Biochemist: The target is a glutaredoxin family protein from Gammaproteobacteria, with this sequence: MTAPLLILYVTDGCHLCDTMEDFLKAHEIAFHYVDIASNDALTEEFGWVIPVLKYGDHCLTAPHNYDTLLDQLNLKG

The starting design is an 84-residue minibinder: QSAIRIIKRIMRLVKRAFALTKDPNRVNKSRARRLVREIRRIVRGRRYHGQSRRIMRMLRRLSARELQRVWVVANRLLKKARAQ

Predicted structure:
């Protein structure tokens, strides 16, 4: 029985993406980093809405409400 | 003149447009897709000379969301060019 992995979809030079990364780090939440520019499918799927967070069946796209983010992902501990 | 140099010049224009935008989060996918197609043509044909004012004029019409899309595509093009 394993917890799902939190996946952060971003790209280099994205200030909003840096803000999300800083938020996750400040809350000590582990995540896997994915640069969507690495392939055409990710660029097409997420290129309008980064930063994107996936956690299990939850998928949050920009714009984000940081006040409720952890509740939306069911990550309150 | 390499594709990489042209892509980097375009990316500098996109950063400049980000700094100038006051637009809301409106997304007009047709406008952004048209600019993306134009950028791809310029990069493929290696014909950046004289294009910067025209590209900047198109970029200044975009919202922050539309500019983000252009930025992602430019990054994708850069990664492809570096892999050659």
């Amino acid at each position: 029985m394993t917890a799902p992995l939190l996946i952060l979809y971003v790209t280099d030079g994205c200030h909003l993406c840096d803000t999300m990364e800083d938020f996750l780090k400040a809350h000590e939440i582990a995540f896997h980093y994915v640069d969507i520019a690495s392939n055409d499918a990710l660029t097409e799927e997420f290129g309008w809405v980064i930063p994107v967070l996936k956690y299990g069946d939850h998928c949050l796209t920009a714009p984000h409400n940081y006040d409720t983010l952890l509740d939306q992902l069911n990550l309150k501990g | 003149q390499s594709a990489i140099r042209i892509i980097k010049r375009i990316m500098r224009l996109v950063k400049r447009a980000f700094a100038l935008t006051k637009d809301p989060n409106r997304v007009n996918k047709s406008r952004a897709r048209r600019l993306v197609r134009e950028i791809r043509r310029i990069v493929r044909g290696r014909r950046y000379h004289g294009q910067s004012r025209r590209i900047m004029r198109m970029l200044r019409r975009l919202s922050a969301r539309e500019l983000q899309r252009v930025w992602v595509v430019a990054n994708r093009l850069l990664k492809k060019a570096r892999a050659q």

How does it sit on the target?

Structural biologist: Mostly through its fourth helix. Binder Gln68 touches target Ile50, and Arg69 reaches target Glu44 and Trp48. Binder Trp71 and Asn75 meet the target loop from Thr11 to Gly13, with Val72 packed against the target nearby. Further along, binder Arg76, Lys79 and Lys80 form salt bridges with target Asp35 and Asp40. From outside that helix, binder Val27, Lys29 and Ala32 gather around target Trp48. All structures and binding effects here, however plausible, are computed rather than measured.

Biochemist: Is Arg69Tyr in the binder good or bad for binding?

Structural biologist: Good, by prediction. The arginine forms a salt bridge with target Glu44 and a hydrogen bond to the Thr43 backbone. Tyrosine gives those up, but hydrogen-bonds to Glu44 and still lies against Gly47 and Trp48, a surface that probably suits a flat ring. Binder Arg33 also picks up the Glu44 salt bridge and touches Trp48. This variant becomes the parent, the design that further edits build on.

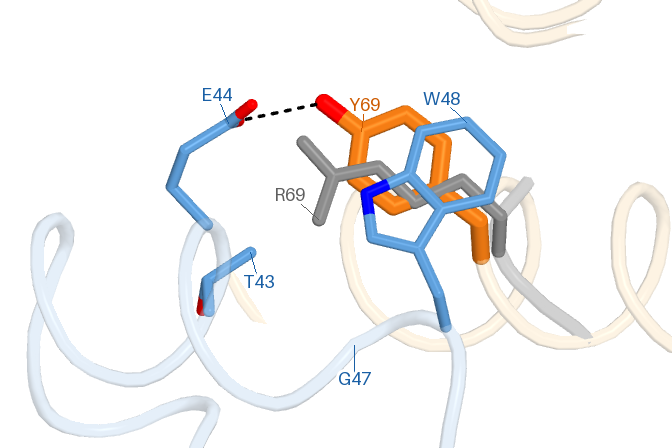
Arg69Tyr beside target Thr43, Glu44, Gly47 and Trp48, with the old side chain gray, the new one orange and target residues blue. The close-ups each come from a single predicted structure, whose polar contacts are dashed; some don't hold up in repeat predictions, and the text doesn't count them.

Biochemist: Does Met11Lys leave binding unchanged?

Structural biologist: No, predicted binding goes up. Binder position 11, in the first helix, makes no consistent contact with the target as either residue. Binder Val72 gains a contact with target Thr11, but the contacts don't really explain the improvement. The edit stays in the parent.

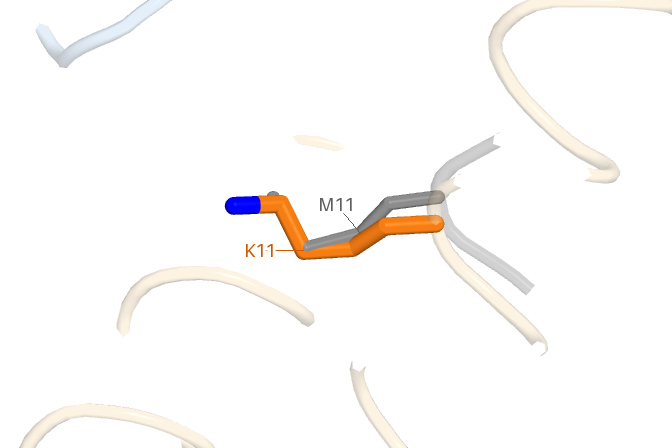
Met11Lys, with no target residue close enough to draw.

Biochemist: Is it correct to say that the Asn75Phe variant outperforms the parent?

Structural biologist: Incorrect; it is predicted to underperform. Binder Asn75 hydrogen-bonds to target Thr11 and the Asp12 backbone. Phenylalanine rests against Asp12 and Ala37 but can make neither bond, and binder Val72 loses touch with Thr11. This spot seems to need a polar partner more than a greasy one, so the asparagine stays.

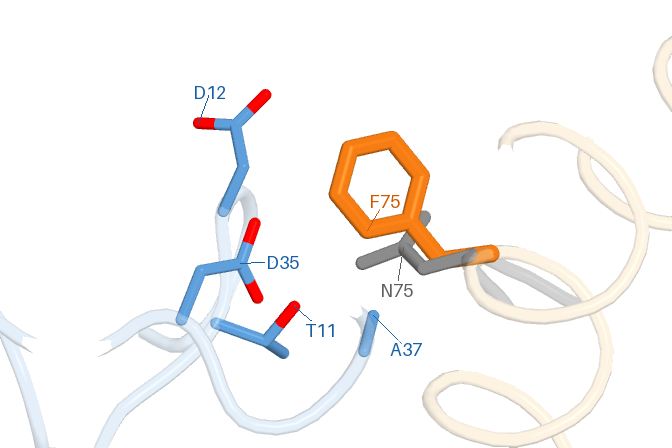
Asn75Phe near target Thr11, Asp12, Asp35 and Ala37.

Biochemist: Does Arg33Tyr make the binder stickier?

Structural biologist: No, it is modelled as about equally sticky. In the binder's second helix, tyrosine trades the salt bridge with target Glu44 for a hydrogen bond to Trp48, which both residues lie against. Binder Glu66 gains contact with Trp48, while Val72 loses target Thr11. The gains and losses may cancel, and the parent keeps its arginine.

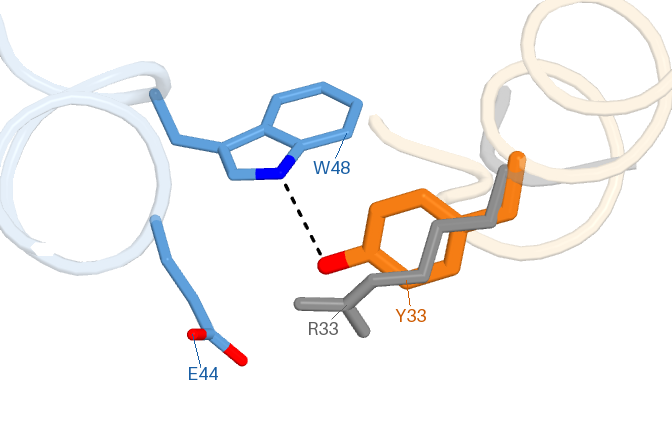
Arg33Tyr with target Glu44 and Trp48.

Biochemist: Suppose I say Arg76Tyr would impair recognition of the target. True?

Structural biologist: True, according to the prediction. Binder Arg76 hydrogen-bonds to the backbone of target Ala37 and Ser38 and pairs with Asp40. Tyrosine merely leans on Ala37, Asn39 and Asp40. Binder Lys80 also loses its bridge to Asp40, and a new one from binder Arg40 apparently cannot compensate. The edit is dropped.

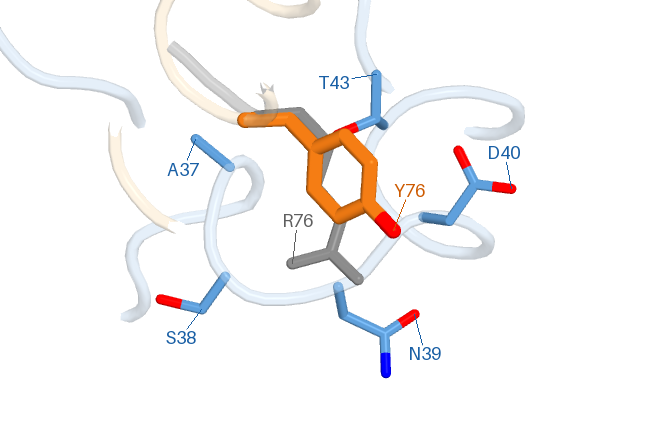
Arg76Tyr against target Ala37, Ser38, Asn39, Asp40 and Thr43.

Biochemist: Does Val72Trp weaken or strengthen binding?

Structural biologist: It weakens predicted binding greatly. Binder Val72 nestles among target Thr11, Ile36, Thr43 and Gly47. With tryptophan, the complex has no reliable predicted arrangement, so I can't describe new contacts. The likely reason is that an indole is too large for a space that fits valine, which stays.

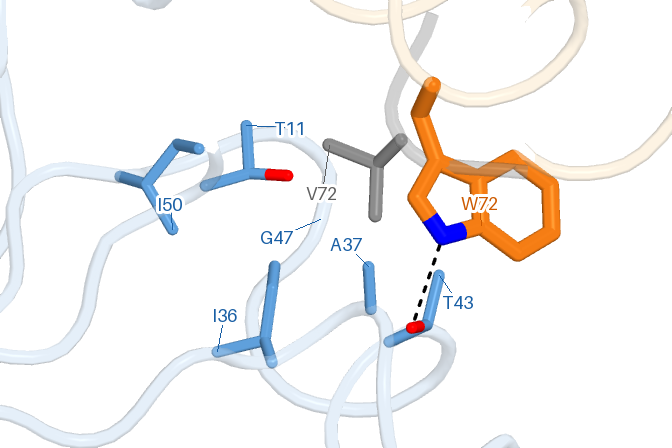
Val72Trp amid target Thr11, Ile36, Ala37, Thr43, Gly47 and Ile50.

Biochemist: Good or bad for binding: Tyr69Phe?

Structural biologist: Neither, as computed. Removing the hydroxyl costs the binder its hydrogen bond and packing with target Glu44 at this position, but the ring remains on Gly47 and Trp48. That suggests the ring matters more than the hydroxyl. The parent retains tyrosine.

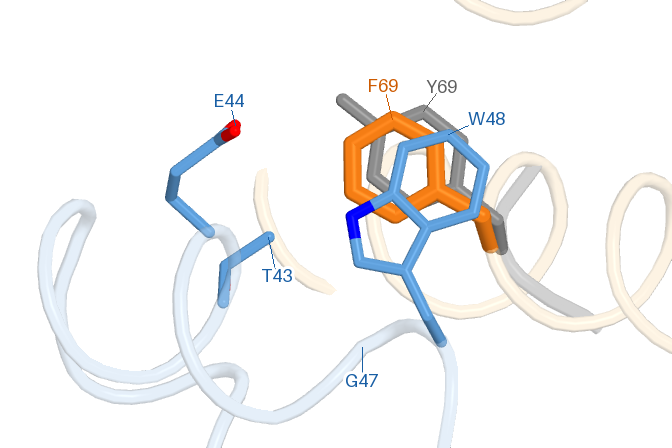
Tyr69Phe beside target Thr43, Glu44, Gly47 and Trp48.

Biochemist: Is binding unchanged by Lys29Arg?

Structural biologist: Yes, it is predicted to be essentially unchanged. Both residues reach from the binder's second helix to lie against target Trp48. Each offers a long, positively charged side chain, which seems to serve equally well beside that ring. Lysine stays.

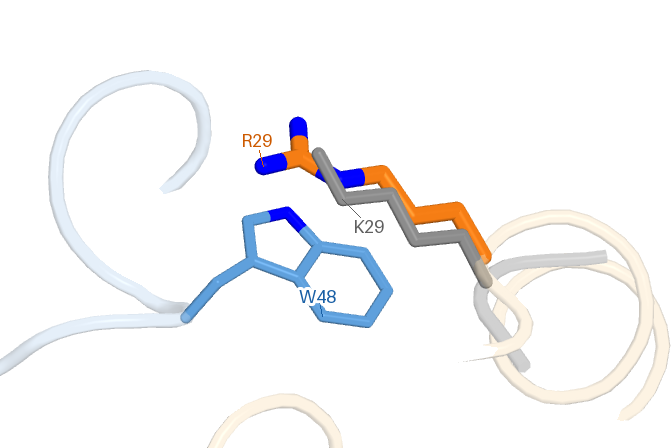
Lys29Arg next to target Trp48.

Biochemist: Would I be correct that the Lys79Gln variant binds better than the parent?

Structural biologist: No, predicted performance is on par. The binder's salt bridge with target Asp35 becomes a hydrogen bond, and contact with Ala37 survives, though binder Val72 loses target Thr11. A neutral hydrogen-bond donor appears sufficient here, but with no gain the edit isn't adopted.

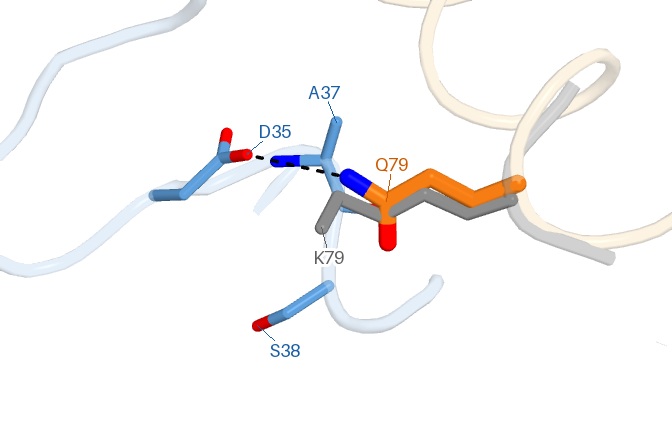
Lys79Gln near target Asp35, Ala37 and Ser38.

Biochemist: Does Val27Ile make it stickier to the target?

Structural biologist: No, expect about the same stickiness. This binder loop residue touches target Trp48 either way, and isoleucine's extra carbon finds no new partner. The parent keeps valine.

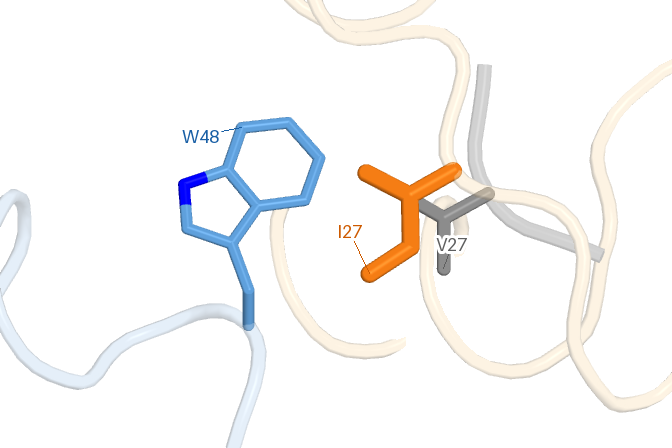
Val27Ile beside target Trp48.

Biochemist: True or false: Glu66Arg would impair recognition?

Structural biologist: True, and the predicted damage is large. Binder Glu66, in the fourth helix, only grazes target Trp48. Arginine settles against that ring, while binder Val27 loses its contact there. That exchange hardly explains so large a drop. Perhaps the glutamate's negative charge steadies a binder crowded with positive residues. It stays in place.

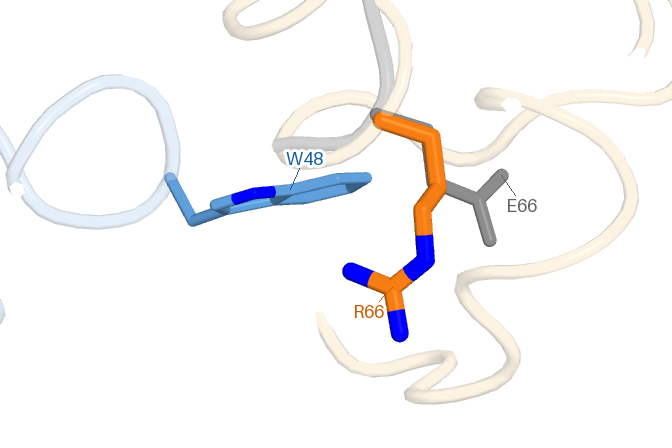
Glu66Arg near target Trp48.

Biochemist: Does Gln68Trp weaken or strengthen binding?

Structural biologist: It strengthens predicted binding. In the parent, binder Gln68 touches only target Ile50. Tryptophan keeps that contact and spreads across Cys14, His15 and Leu16, probably covering a fairly hydrophobic patch that glutamine leaves open. Binder Arg65 also gains a hydrogen bond to the backbone of target Trp48. This variant is the new parent.

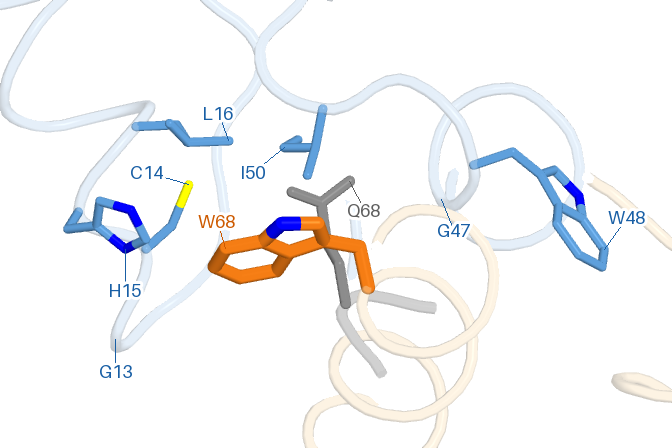
Gln68Trp among target Gly13, Cys14, His15, Leu16, Gly47, Trp48 and Ile50.

Biochemist: Is Val73Leu good or bad for binding?

Structural biologist: Bad, in the prediction. Binder Val73 just brushes target Thr43, and leucine makes fuller contact with it. No other contact is lost, so the cause is unclear, though the longer side chain may crowd the fit. Valine remains.

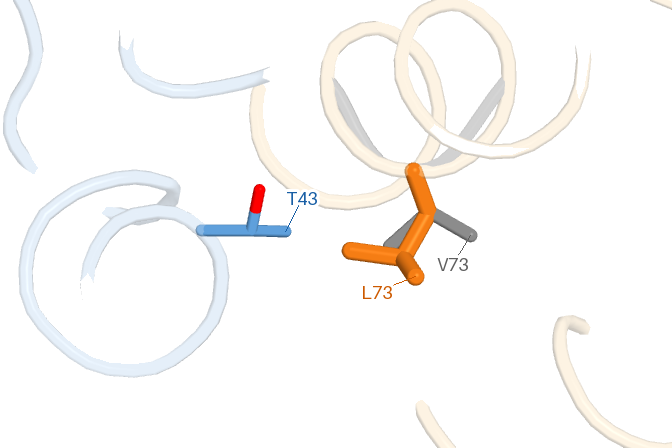
Val73Leu next to target Thr43.

Biochemist: On the present parent, does Arg33Tyr leave binding unchanged?

Structural biologist: No, this time predicted binding falls sharply. Locally the trade is the same: a salt bridge with target Glu44 for a hydrogen bond to Trp48. But now binder Tyr69 also loses its hydrogen bond to Glu44, and binder Trp68 shifts from target His15 and Leu16 toward Thr11 and Gly13. Arg33 may help hold the orientation that Trp68 needs, which would explain why it was replaceable earlier. The edit is dropped.

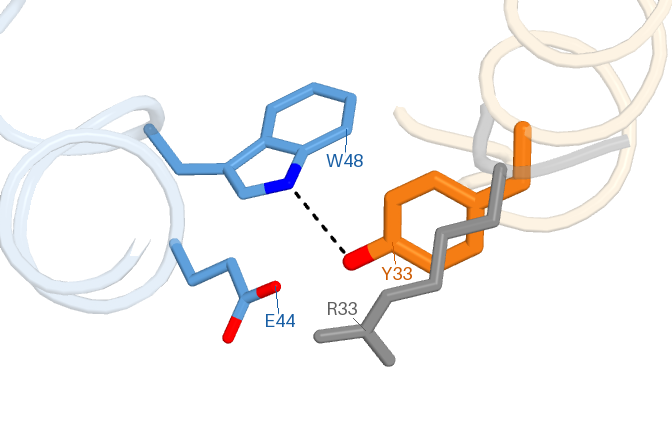
Arg33Tyr in the Trp68-containing binder, with target Glu44 and Trp48.

Biochemist: Is it correct that the Arg76Trp variant outperforms the parent?

Structural biologist: Incorrect; it is expected to bind less well. Tryptophan touches target Ala37 and Asn39 but forfeits the backbone hydrogen bonds and the Asp40 salt bridge. Binder Lys80 again loses Asp40, and binder Trp68 loses target His15, though Val72 gains Ala37. As with tyrosine, a ring seems a poor substitute for arginine's charge and hydrogen-bond donors. Arginine stays.

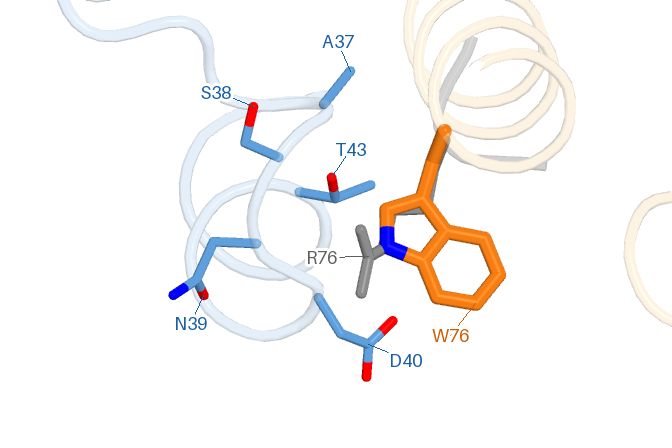
Arg76Trp against target Ala37, Ser38, Asn39, Asp40 and Thr43.

Biochemist: Does Trp71His make the binder stickier?

Structural biologist: No, it is predicted to be far less sticky. Histidine preserves the hydrogen bond to the backbone of target Asp12 but loses the packing on Gly13. Binder Trp68 slips from target His15 and Leu16 toward Thr11, and binder Arg33 comes off target Trp48. The larger ring probably braces the helix against this loop, so the parent keeps it.

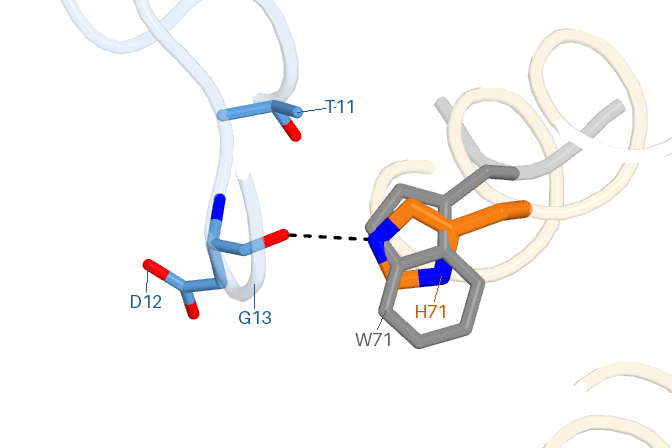
Trp71His beside target Thr11, Asp12 and Gly13.

Biochemist: Would it be true to say Glu66Lys impairs recognition?

Structural biologist: True, predicted recognition suffers heavily. Like arginine, lysine lies on target Trp48, which the glutamate scarcely reaches. Binder Trp68 moves from target His15 and Leu16 toward Gly13, and binder Tyr69 stops packing against target Glu44. Both positive replacements fare badly, on different parents, which points to the charge reversal, although their greater length could contribute. Glutamate stays.

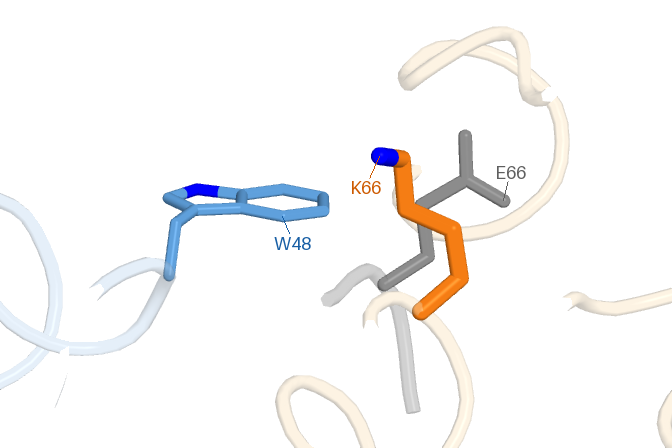
Glu66Lys near target Trp48.

Biochemist: Which design is best overall?

Structural biologist: The Met11Lys/Gln68Trp/Arg69Tyr variant, which has a confidently modelled interface and is predicted to bind far better than the start. Its sequence is: QSAIRIIKRIKRLVKRAFALTKDPNRVNKSRARRLVREIRRIVRGRRYHGQSRRIMRMLRRLSARELWYVWVVANRLLKKARAQ

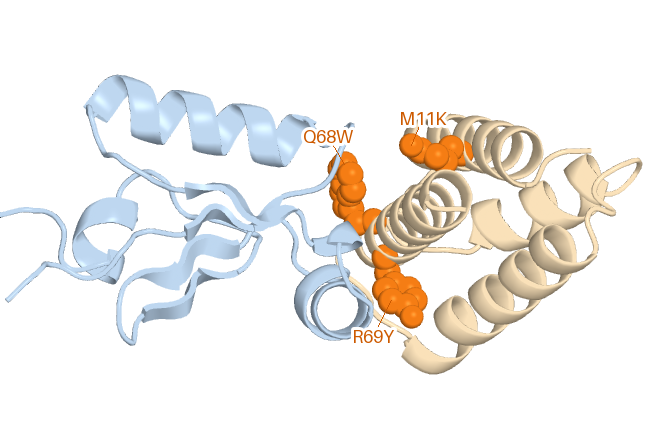
The final complex, with the target pale blue, the binder pale orange and the side chains that differ from the start as orange spheres.

Biochemist: What does this target want from a binder?

Structural biologist: The predictions favor one main helix with aromatic residues toward one end and positive charges toward the other. They favor binder Trp68 over target Cys14, His15, Leu16 and Ile50, tyrosine or phenylalanine at binder position 69 over target Gly47 and Trp48, and binder Trp71 against target Asp12 and Gly13. Binder position 72 suits a small hydrophobic residue like valine, and position 75 a hydrogen-bonding one like asparagine.

For the acidic stretch, they favor binder Arg76, which engages both target Asp40 and the nearby backbone, with Lys80 alongside. Binder position 79 accepts lysine or glutamine against target Asp35. Around target Trp48, conservative swaps at binder positions 27 and 29 are tolerated, while binder Arg33 is worth keeping for target Glu44 once Trp68 is present. Binder Lys11 is favored too, for no evident reason.

The predictions argue against extra bulk at binder positions 72 and 73, aromatic rings at 75 and 76, a smaller ring at 71, and a positive charge in place of Glu66.